# Lab notebook: redesigning a nanobody against a bacterial acyl carrier protein

The target was an acyl carrier protein from Gammaproteobacteria, a small helical protein that carries growing acyl chains during fatty acid synthesis. The sequence used may be one domain of it.

Target sequence: MNSYEQSYQQTLQQLKEKLIELFELEEAELVADARLYQDLDIDSIDTVDLMVELKKHIGKDLSPKLFKDARTIDDVVKIIVEI

The site combined a greasy patch with a strongly acidic surface. Its helices contributed L22, F23, Y37, L40, I45, D46, V48, D49, V52 and E53, and its loops E24, L25, D41 and D43. The binder was a nanobody, numbered here sequentially along its chain.

Starting binder: QVQLVESGGGLVQAGDSLRLSCAASGRTSTILIMAWFRQAPGKEREFVAAISLISGITYYADSVRGRFTISKDNAKNTVNLRMNSLKSEDTAIYYCAAARRLGSSYGRELGFYNYWGQGTQVTVSS

A model of the two together, with the target as the first chain:
């Protein structure tokens, strides 16, 4: 697995752990193409809360503004990895 | 377990202001959302306002928007409801509620909340 793939998988795992903790979601729902609003009932307000919590564990500046066009779990992970 | 205790209710005249407080105790580290609901005589309990304890983002019922303000005091595990320009239709028992999960689309529903206070009476005379 190359360096990008390692960063992607680590970030995905961190995101999934927070989604389970904060939204009481099941592991099986958290596939990469899951849509935040349509599939997981996570809206823009929830996304702000999620990024605040995730920032505590990721050493990057996760300004909610960066995620305004994110629609899926995959979108969120790619944005975080590229910061 | 979490206990919620409301305070600050009373009798006021229309146009007055009143401030309610809700103190949370027990296993409060699991609480992510706190809210106020109210129940007028003969009516169903209805959503008033909520606040995320993570981000501080607030949301309100349309009937109170612009008149009521929910806020949190992180040091005291307390949320407050400042009620301005009170009307007779604001007369109700006001209940504090707390939830262990996020979900702003569900935060207006009674079933979203895990813990409830006993309520405090607010009476607004004309």
């Amino acid at each position: 697995m190359n360096s990008y793939e390692q960063s992607y998988q680590q970030t995905l795992q961190q995101l999934k752990e927070k989604l389970i903790e904060l939204f009481e979601l099941e592991e099986a729902e958290l596939v990469a193409d899951a849509r935040l609003y349509q599939d997981l009932d996570i809206d823009s307000i929830d996304t702000v809360d999620l990024m605040v919590e995730l920032k505590k564990h990721i050493g990057k500046d996760l300004s909610p503004k960066l995620f305004k066009d994110a629609r899926t779990i995959d979108d969120v992970v790619k944005i975080i990895v590229e910061i | 377990q979490v206990q919620l205790v409301e305070s600050g209710g009373g009798l006021v005249q229309a146009g007055d202001s009143l401030r309610l407080s809700c103190a949370a105790s027990g296993r409060t580290s699991t609480i992510l959302i706190m809210a106020w609901f109210r129940q007028a005589p003969g009516k169903e309990r209805e959503f008033v306002a909520a606040i995320s304890l993570i981000s501080g983002i607030t949301y309100y019922a349309d009937s109170v928007r612009g008149r009521f303000t929910i806020s949190k005091d992180n040091a005291k595990n307390t949320v407050n409801l400042r009620m301005n320009s009170l009307k007779s239709e604001d007369t109700a028992i006001y209940y504090c509620a707390a939830a262990r999960r996020l979900g702003s689309s569900y935060g207006r529903e009674l079933g979203f909340y895990n813990y409830w206070g006993q309520g405090t009476q607010v009476t607004v005379s004309s």

In the starting model, binder L32 in CDR1 packed against target L22. In CDR2, S52 and S55 hydrogen-bonded to D49, while I54 and I57 covered V52, I45 and V48. In CDR3, L102 sat among L22, F23 and D49, R101 paired with E24, S104 bonded to D43 and D46, and Y106 reached D41. Every structure here was modelled, and every verdict on binding was computed from those models; nothing was measured. Each candidate was compared with the reference, the best design up to that point.

1. Candidate 1 carried L102Y/G103Y, both in CDR3. L102Y/G103Y against the target: predicted strongly unfavorable, so the reference stayed. L102 had packed on L22, F23 and D49 and shared a backbone hydrogen bond with L22; G103 had made only slight contact with F23 and D46. The new interface could not be modelled with confidence, so its contacts could not be read. Two bulky, partly polar rings may have been too large for this spot.

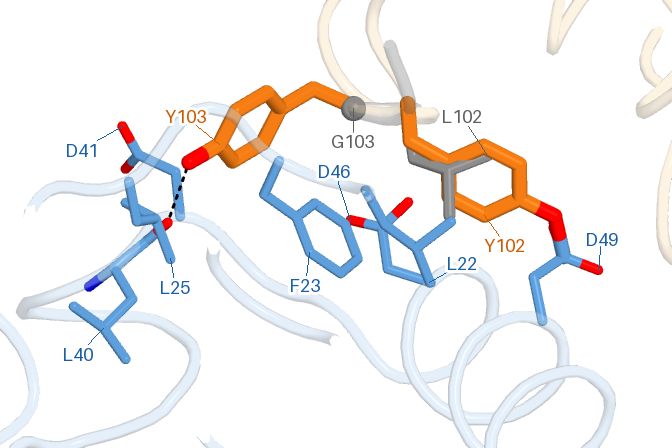
Close-up of L102Y and G103Y near target residues L22, F23, D46 and D49, with the old side chains gray, the new ones orange and the target's residues blue. These views use one predicted model apiece and draw its polar contacts as dashes; the text follows the consensus of the predictions, so the two can differ.

2. Candidate 2 carried G103R alone. The binder with G103R was predicted to underperform the reference, which was kept. Glycine had offered only a glancing contact with F23 and D46. The arginine side chain hydrogen-bonded to the backbone of F23 and packed on D41. Those are apparent gains on an acidic surface, so the contacts did not explain the result.

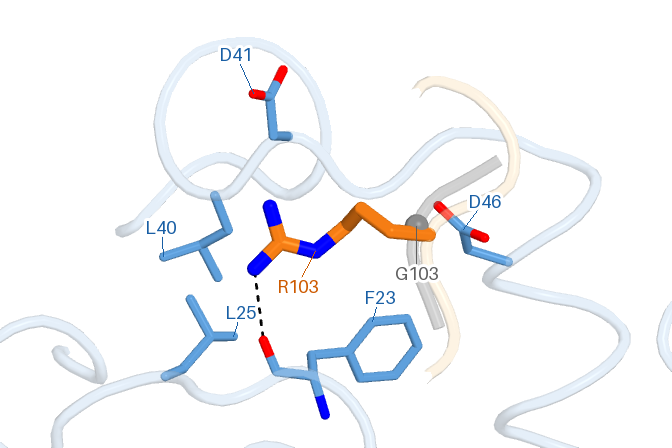
Close-up of G103R near target residues F23, D41 and D46.

3. Candidate 3 carried L102P/G103T/S104N. For L102P/G103T/S104N, binding to the target was predicted to be much lower, and the reference did not change. The starting L102 filled the greasy contact with L22 and F23, while S104 hydrogen-bonded to D43, packed on I45 and bonded to D46 through its backbone. No reliable placement emerged for the triple mutant. Proline is smaller and more rigid than leucine, which may have hurt, but the three mutations were never separated.

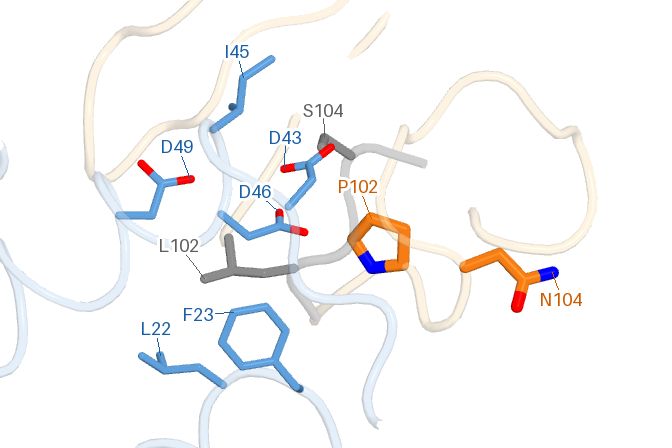
Close-up of L102P and S104N, laid onto the earlier design's pose, near target residues L22, F23, D43, I45 and D46.

4. Candidate 4 carried L32G/S55N/S105L, one mutation in each CDR. L32G/S55N/S105L against the target: predicted strongly unfavorable; the reference held. L32 had packed on L22, S55 had bonded to D49 through both side chain and backbone, and S105 had sat loosely near D41 and D43. The model of the mutant was too uncertain to interpret. G32 has no side chain to cover L22, and that is one plausible cost among three changes.

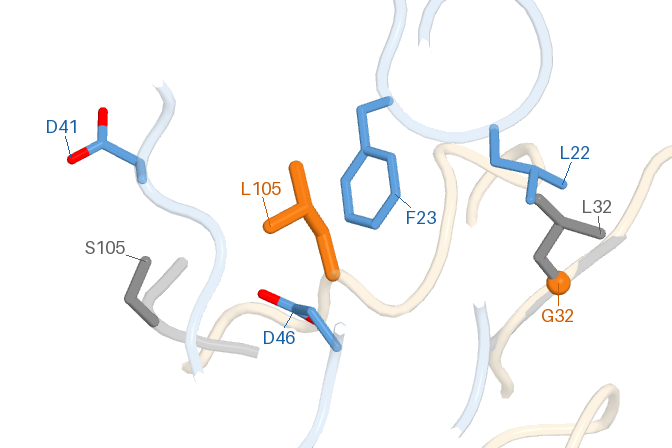
Close-up of L32G and S105L, laid onto the earlier design's pose, near target residues L22, F23, D41 and D46.

5. Candidate 5 carried L32F/S52A. The binder with L32F/S52A was predicted to underperform the reference, which remained in place. F32 still packed on L22, so that contact survived. A52, however, lost the hydrogen bond that S52 had made to D49 and only grazed I45 and D49. Elsewhere S55 newly packed on V48, and R101 reached both the side chain and the backbone of F23. Alanine's inability to hydrogen-bond may have outweighed these gains, though the pair was not split.

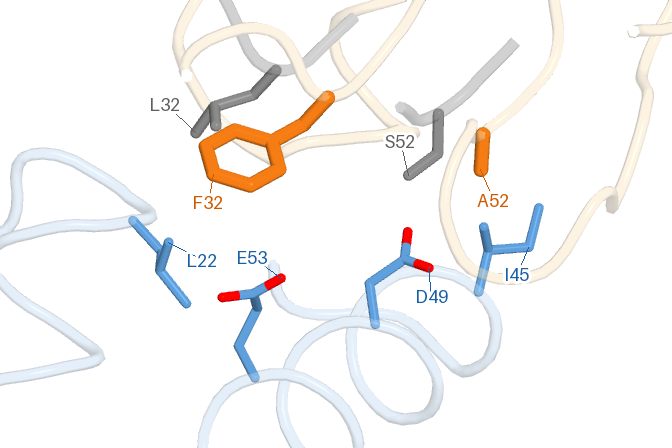
Close-up of L32F and S52A near target residues L22, I45, D49 and E53.

6. Candidate 6 carried S55N/I57M/S105D. For S55N/I57M/S105D, binding to the target was predicted to be much lower; the reference carried on. S55 had bonded to D49, I57 had packed on I45 and V48, and S105 had lain near D41 and D43. The mutant interface stayed unresolved. D105 would place a negative charge beside two target acids, a likely source of repulsion, but the other two mutations could also have contributed.

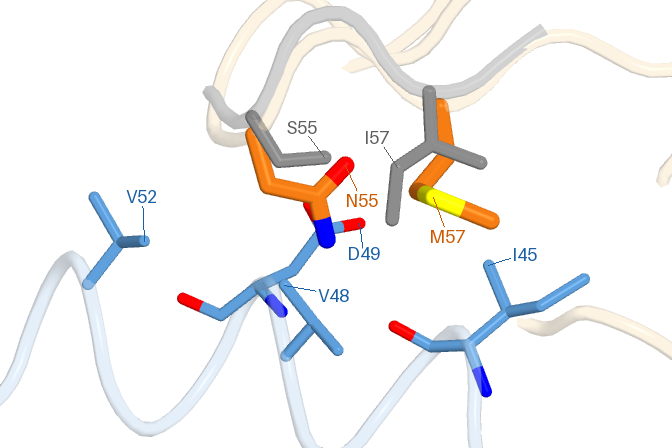
Close-up of S55N and I57M, laid onto the earlier design's pose, near target residues I45, V48, D49 and V52.

7. Candidate 7 carried Y106K alone, late in CDR3. Y106K against the target: predicted favorable, and this binder became the new reference. Y106 had hydrogen-bonded to D41 and packed on it. K106 kept the packing but lost the hydrogen bond. The improvement probably reflected lysine's positive charge near an acidic residue, although no salt bridge appeared in the model.

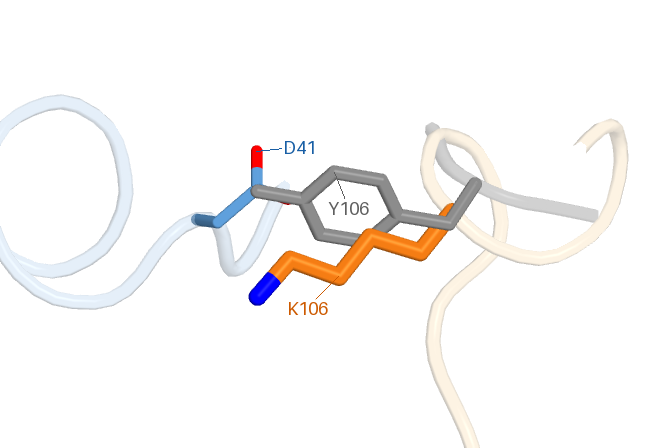
Close-up of Y106K near target residue D41.

8. Candidate 8 carried S52T/I54N, both in CDR2. The binder with S52T/I54N was predicted to fall far short of the reference, which stayed. T52 kept the hydrogen bond to D49 and added packing on it. N54 gave up isoleucine's packing on D49, V52 and E53 for a hydrogen bond to E53. L32 also lost its contact with L22, and S55 its backbone bond to D49. Replacing a greasy side chain with a polar one at 54 was the likelier cost, since T52 kept its contact.

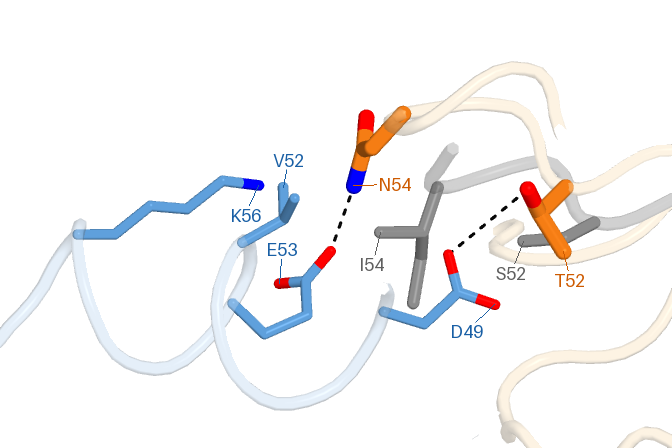
Close-up of S52T and I54N near target residues D49, V52, E53 and K56.

9. Candidate 9 carried S52R/G103R. For S52R/G103R, binding to the target was predicted to be higher, and the pair was carried forward as the new reference. R52 replaced serine's hydrogen bond to D49 with salt bridges to D46 and D49, plus packing on I45 and D46. R103 bonded to the backbone of F23, packed on D41 and formed a salt bridge with it. S105 gained a hydrogen bond to D41. Two positive charges among acids plausibly helped, but their shares are unknown; G103R alone had scored worse in the earlier Y106 background.

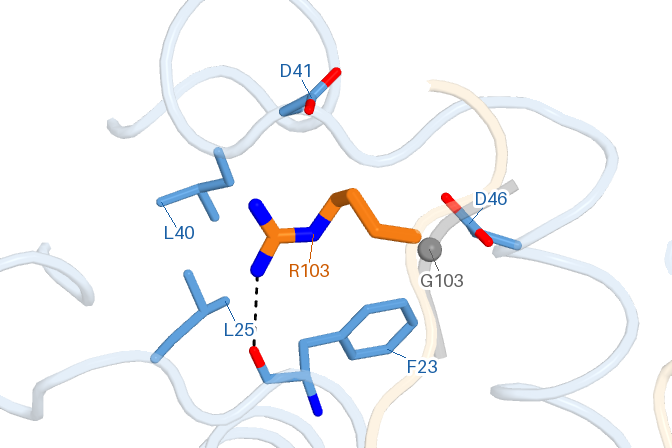
Close-up of G103R near target residues F23, D41 and D46.

10. Candidate 10 carried S55Y alone. S55Y against the target: predicted unfavorable, so the reference was retained. S55 had used its side chain and its backbone to bond to D49. Y55 kept only the backbone bond, while its ring packed on V48 and V52. The added greasy contact apparently did not repay the lost side-chain hydrogen bond.

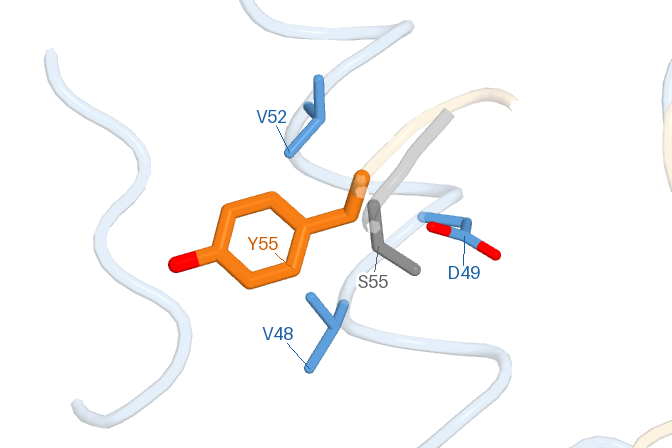
Close-up of S55Y near target residues V48, D49 and V52.

11. Candidate 11 carried L32R/Y59G/L102G. The binder with L32R/Y59G/L102G was predicted to fall far below the reference, which was unchanged. L32 had packed on L22, and L102 on L22, F23 and D49; Y59 had no steady target contact. The mutant gave no dependable interface. Losing both leucines probably stripped away greasy cover, though the effects cannot be divided.

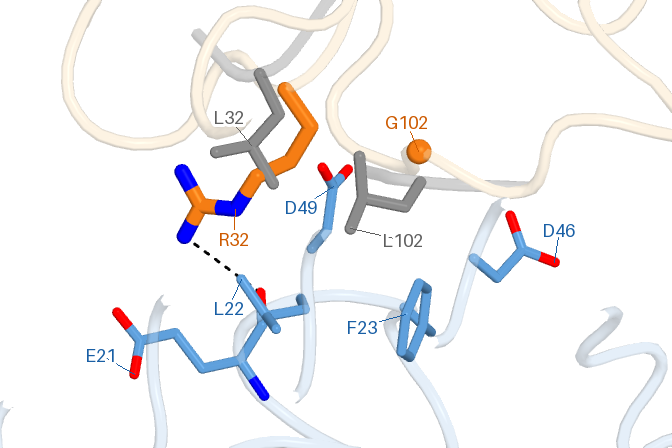
Close-up of L32R and L102G near target residues E21, L22, F23, D46 and D49.

12. Candidate 12 carried S105T alone. For S105T, binding to the target was predicted to be steady, and the reference was kept. T105 preserved serine's hydrogen bond to D41 and added packing on it, while R103 newly packed on F23. Threonine is chemically close to serine, which fits the small effect.

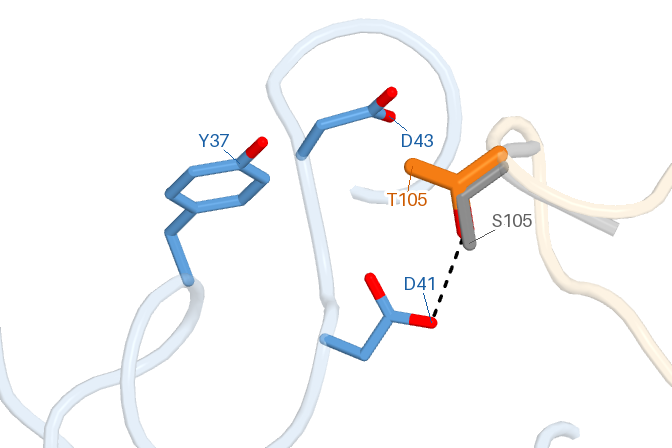
Close-up of S105T near target residues Y37, D41 and D43.

13. Candidate 13 carried L32A/R101L/L102D. L32A/R101L/L102D against the target: predicted strongly unfavorable; the reference stood. R101 had formed a salt bridge with E24, and the two leucines had covered L22 and F23. No trustworthy pose was obtained. The mutations removed a positive charge and added a negative one on an acidic surface, a probable but unisolated penalty.

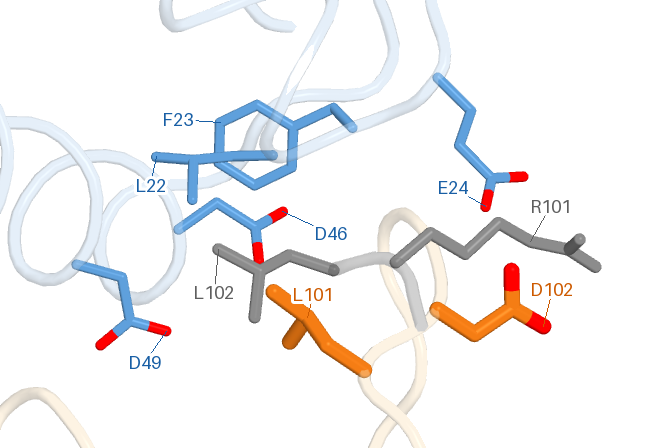
Close-up of R101L and L102D near target residues L22, F23, E24 and D49.

14. Candidate 14 carried R100K/S105R. The binder with R100K/S105R was predicted to underperform the reference, which was not replaced. R100 had formed a salt bridge with E24; K100 held no steady contact. R105 exchanged serine's hydrogen bond to D41 for a salt bridge, and also packed on and hydrogen-bonded to Y37. R103 gained packing on F23. The lost E24 contact may have mattered most, but the pair left this open.

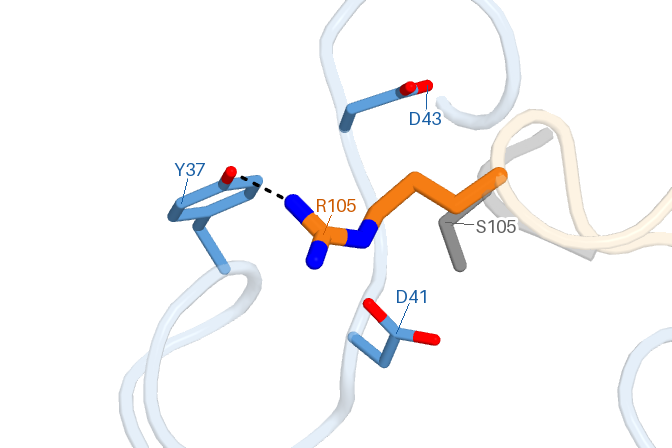
Close-up of S105R near target residues Y37, D41 and D43.

15. Candidate 15 carried L32G/I54V/S55D. For L32G/I54V/S55D, binding to the target was predicted to be much lower, and the reference remained. L32 had packed on L22, I54 on D49, V52 and E53, and S55 had bonded to D49. The modelled complex was not settled enough to show replacements. D55 would face D49 with a like charge, a likely problem within an unseparated trio.

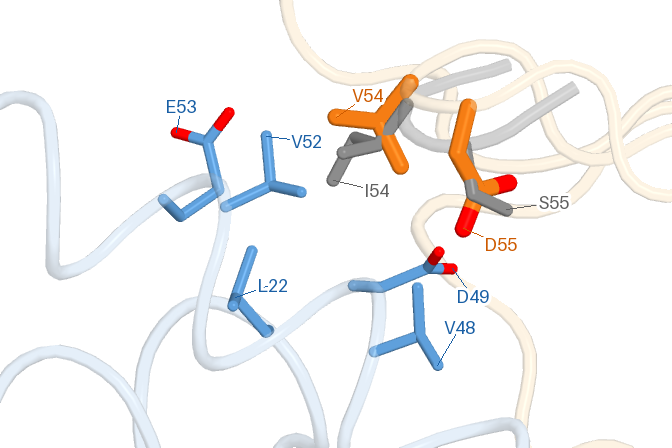
Close-up of I54V and S55D, laid onto the earlier design's pose, near target residues V48, D49, V52 and E53.

16. Candidate 16 carried S105R/G107T/G111D. S105R/G107T/G111D against the target: predicted favorable, and this binder became the reference. R105 replaced serine's hydrogen bond to D41 with a salt bridge and packed on Y37. R101 and R103 both gained packing on F23. Positions 107 and 111 touched nothing steadily before or after. The arginine's charge offers a plausible reason, but the other two mutations were not tested apart from it.

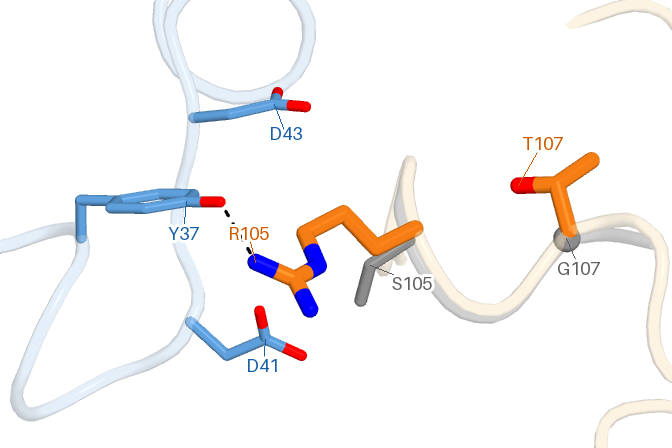
Close-up of S105R and G107T near target residues Y37, D41 and D43.

Candidate 16 was the best design overall, predicted to bind far better than the starting binder, with a confidently modelled interface. It combined S52R, G103R, S105R, Y106K, G107T and G111D.

Final binder: QVQLVESGGGLVQAGDSLRLSCAASGRTSTILIMAWFRQAPGKEREFVAAIRLISGITYYADSVRGRFTISKDNAKNTVNLRMNSLKSEDTAIYYCAAARRLRSRKTRELDFYNYWGQGTQVTVSS

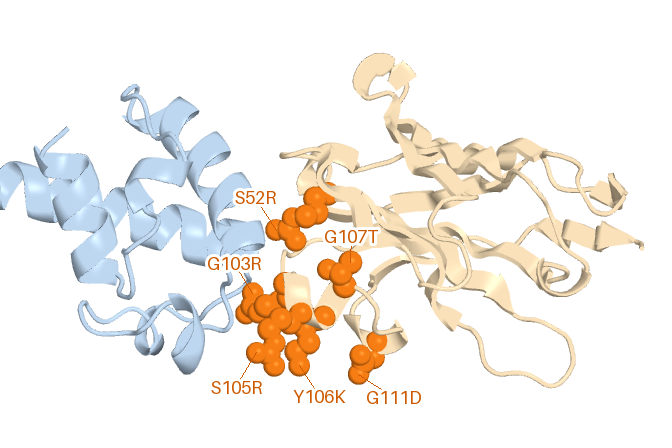
The whole final complex, with the target pale blue, the binder pale orange and the side chains that differ from the start shown as orange spheres.

Taken together, the predictions favored a binder that pairs a greasy core with a positively charged rim. L32 and L102 covered L22, with L102 also reaching F23; I54 and I57 covered V52, I45 and V48. Every candidate that altered these positions fared worse, though always with other mutations present, so keeping medium-sized greasy side chains there is well supported rather than proven. Around them, arginines at 52, 103 and 105 met D46, D49 and D41, while R100 answered E24 and R101 packed on F23 and E24. Arginine at 103 or 105 did not help in every combination, so context matters. Position 106 gave the clearest charge lesson: lysine alone improved on tyrosine. S55 was best left small and able to hydrogen-bond to D49, as S55Y showed by itself. S104 kept its bonds to D43 and D46 in the final model, and its one replacement came in a failed trio. The predictions advise against adding acids at contact positions, trimming the leucines or trading I54 for a polar residue.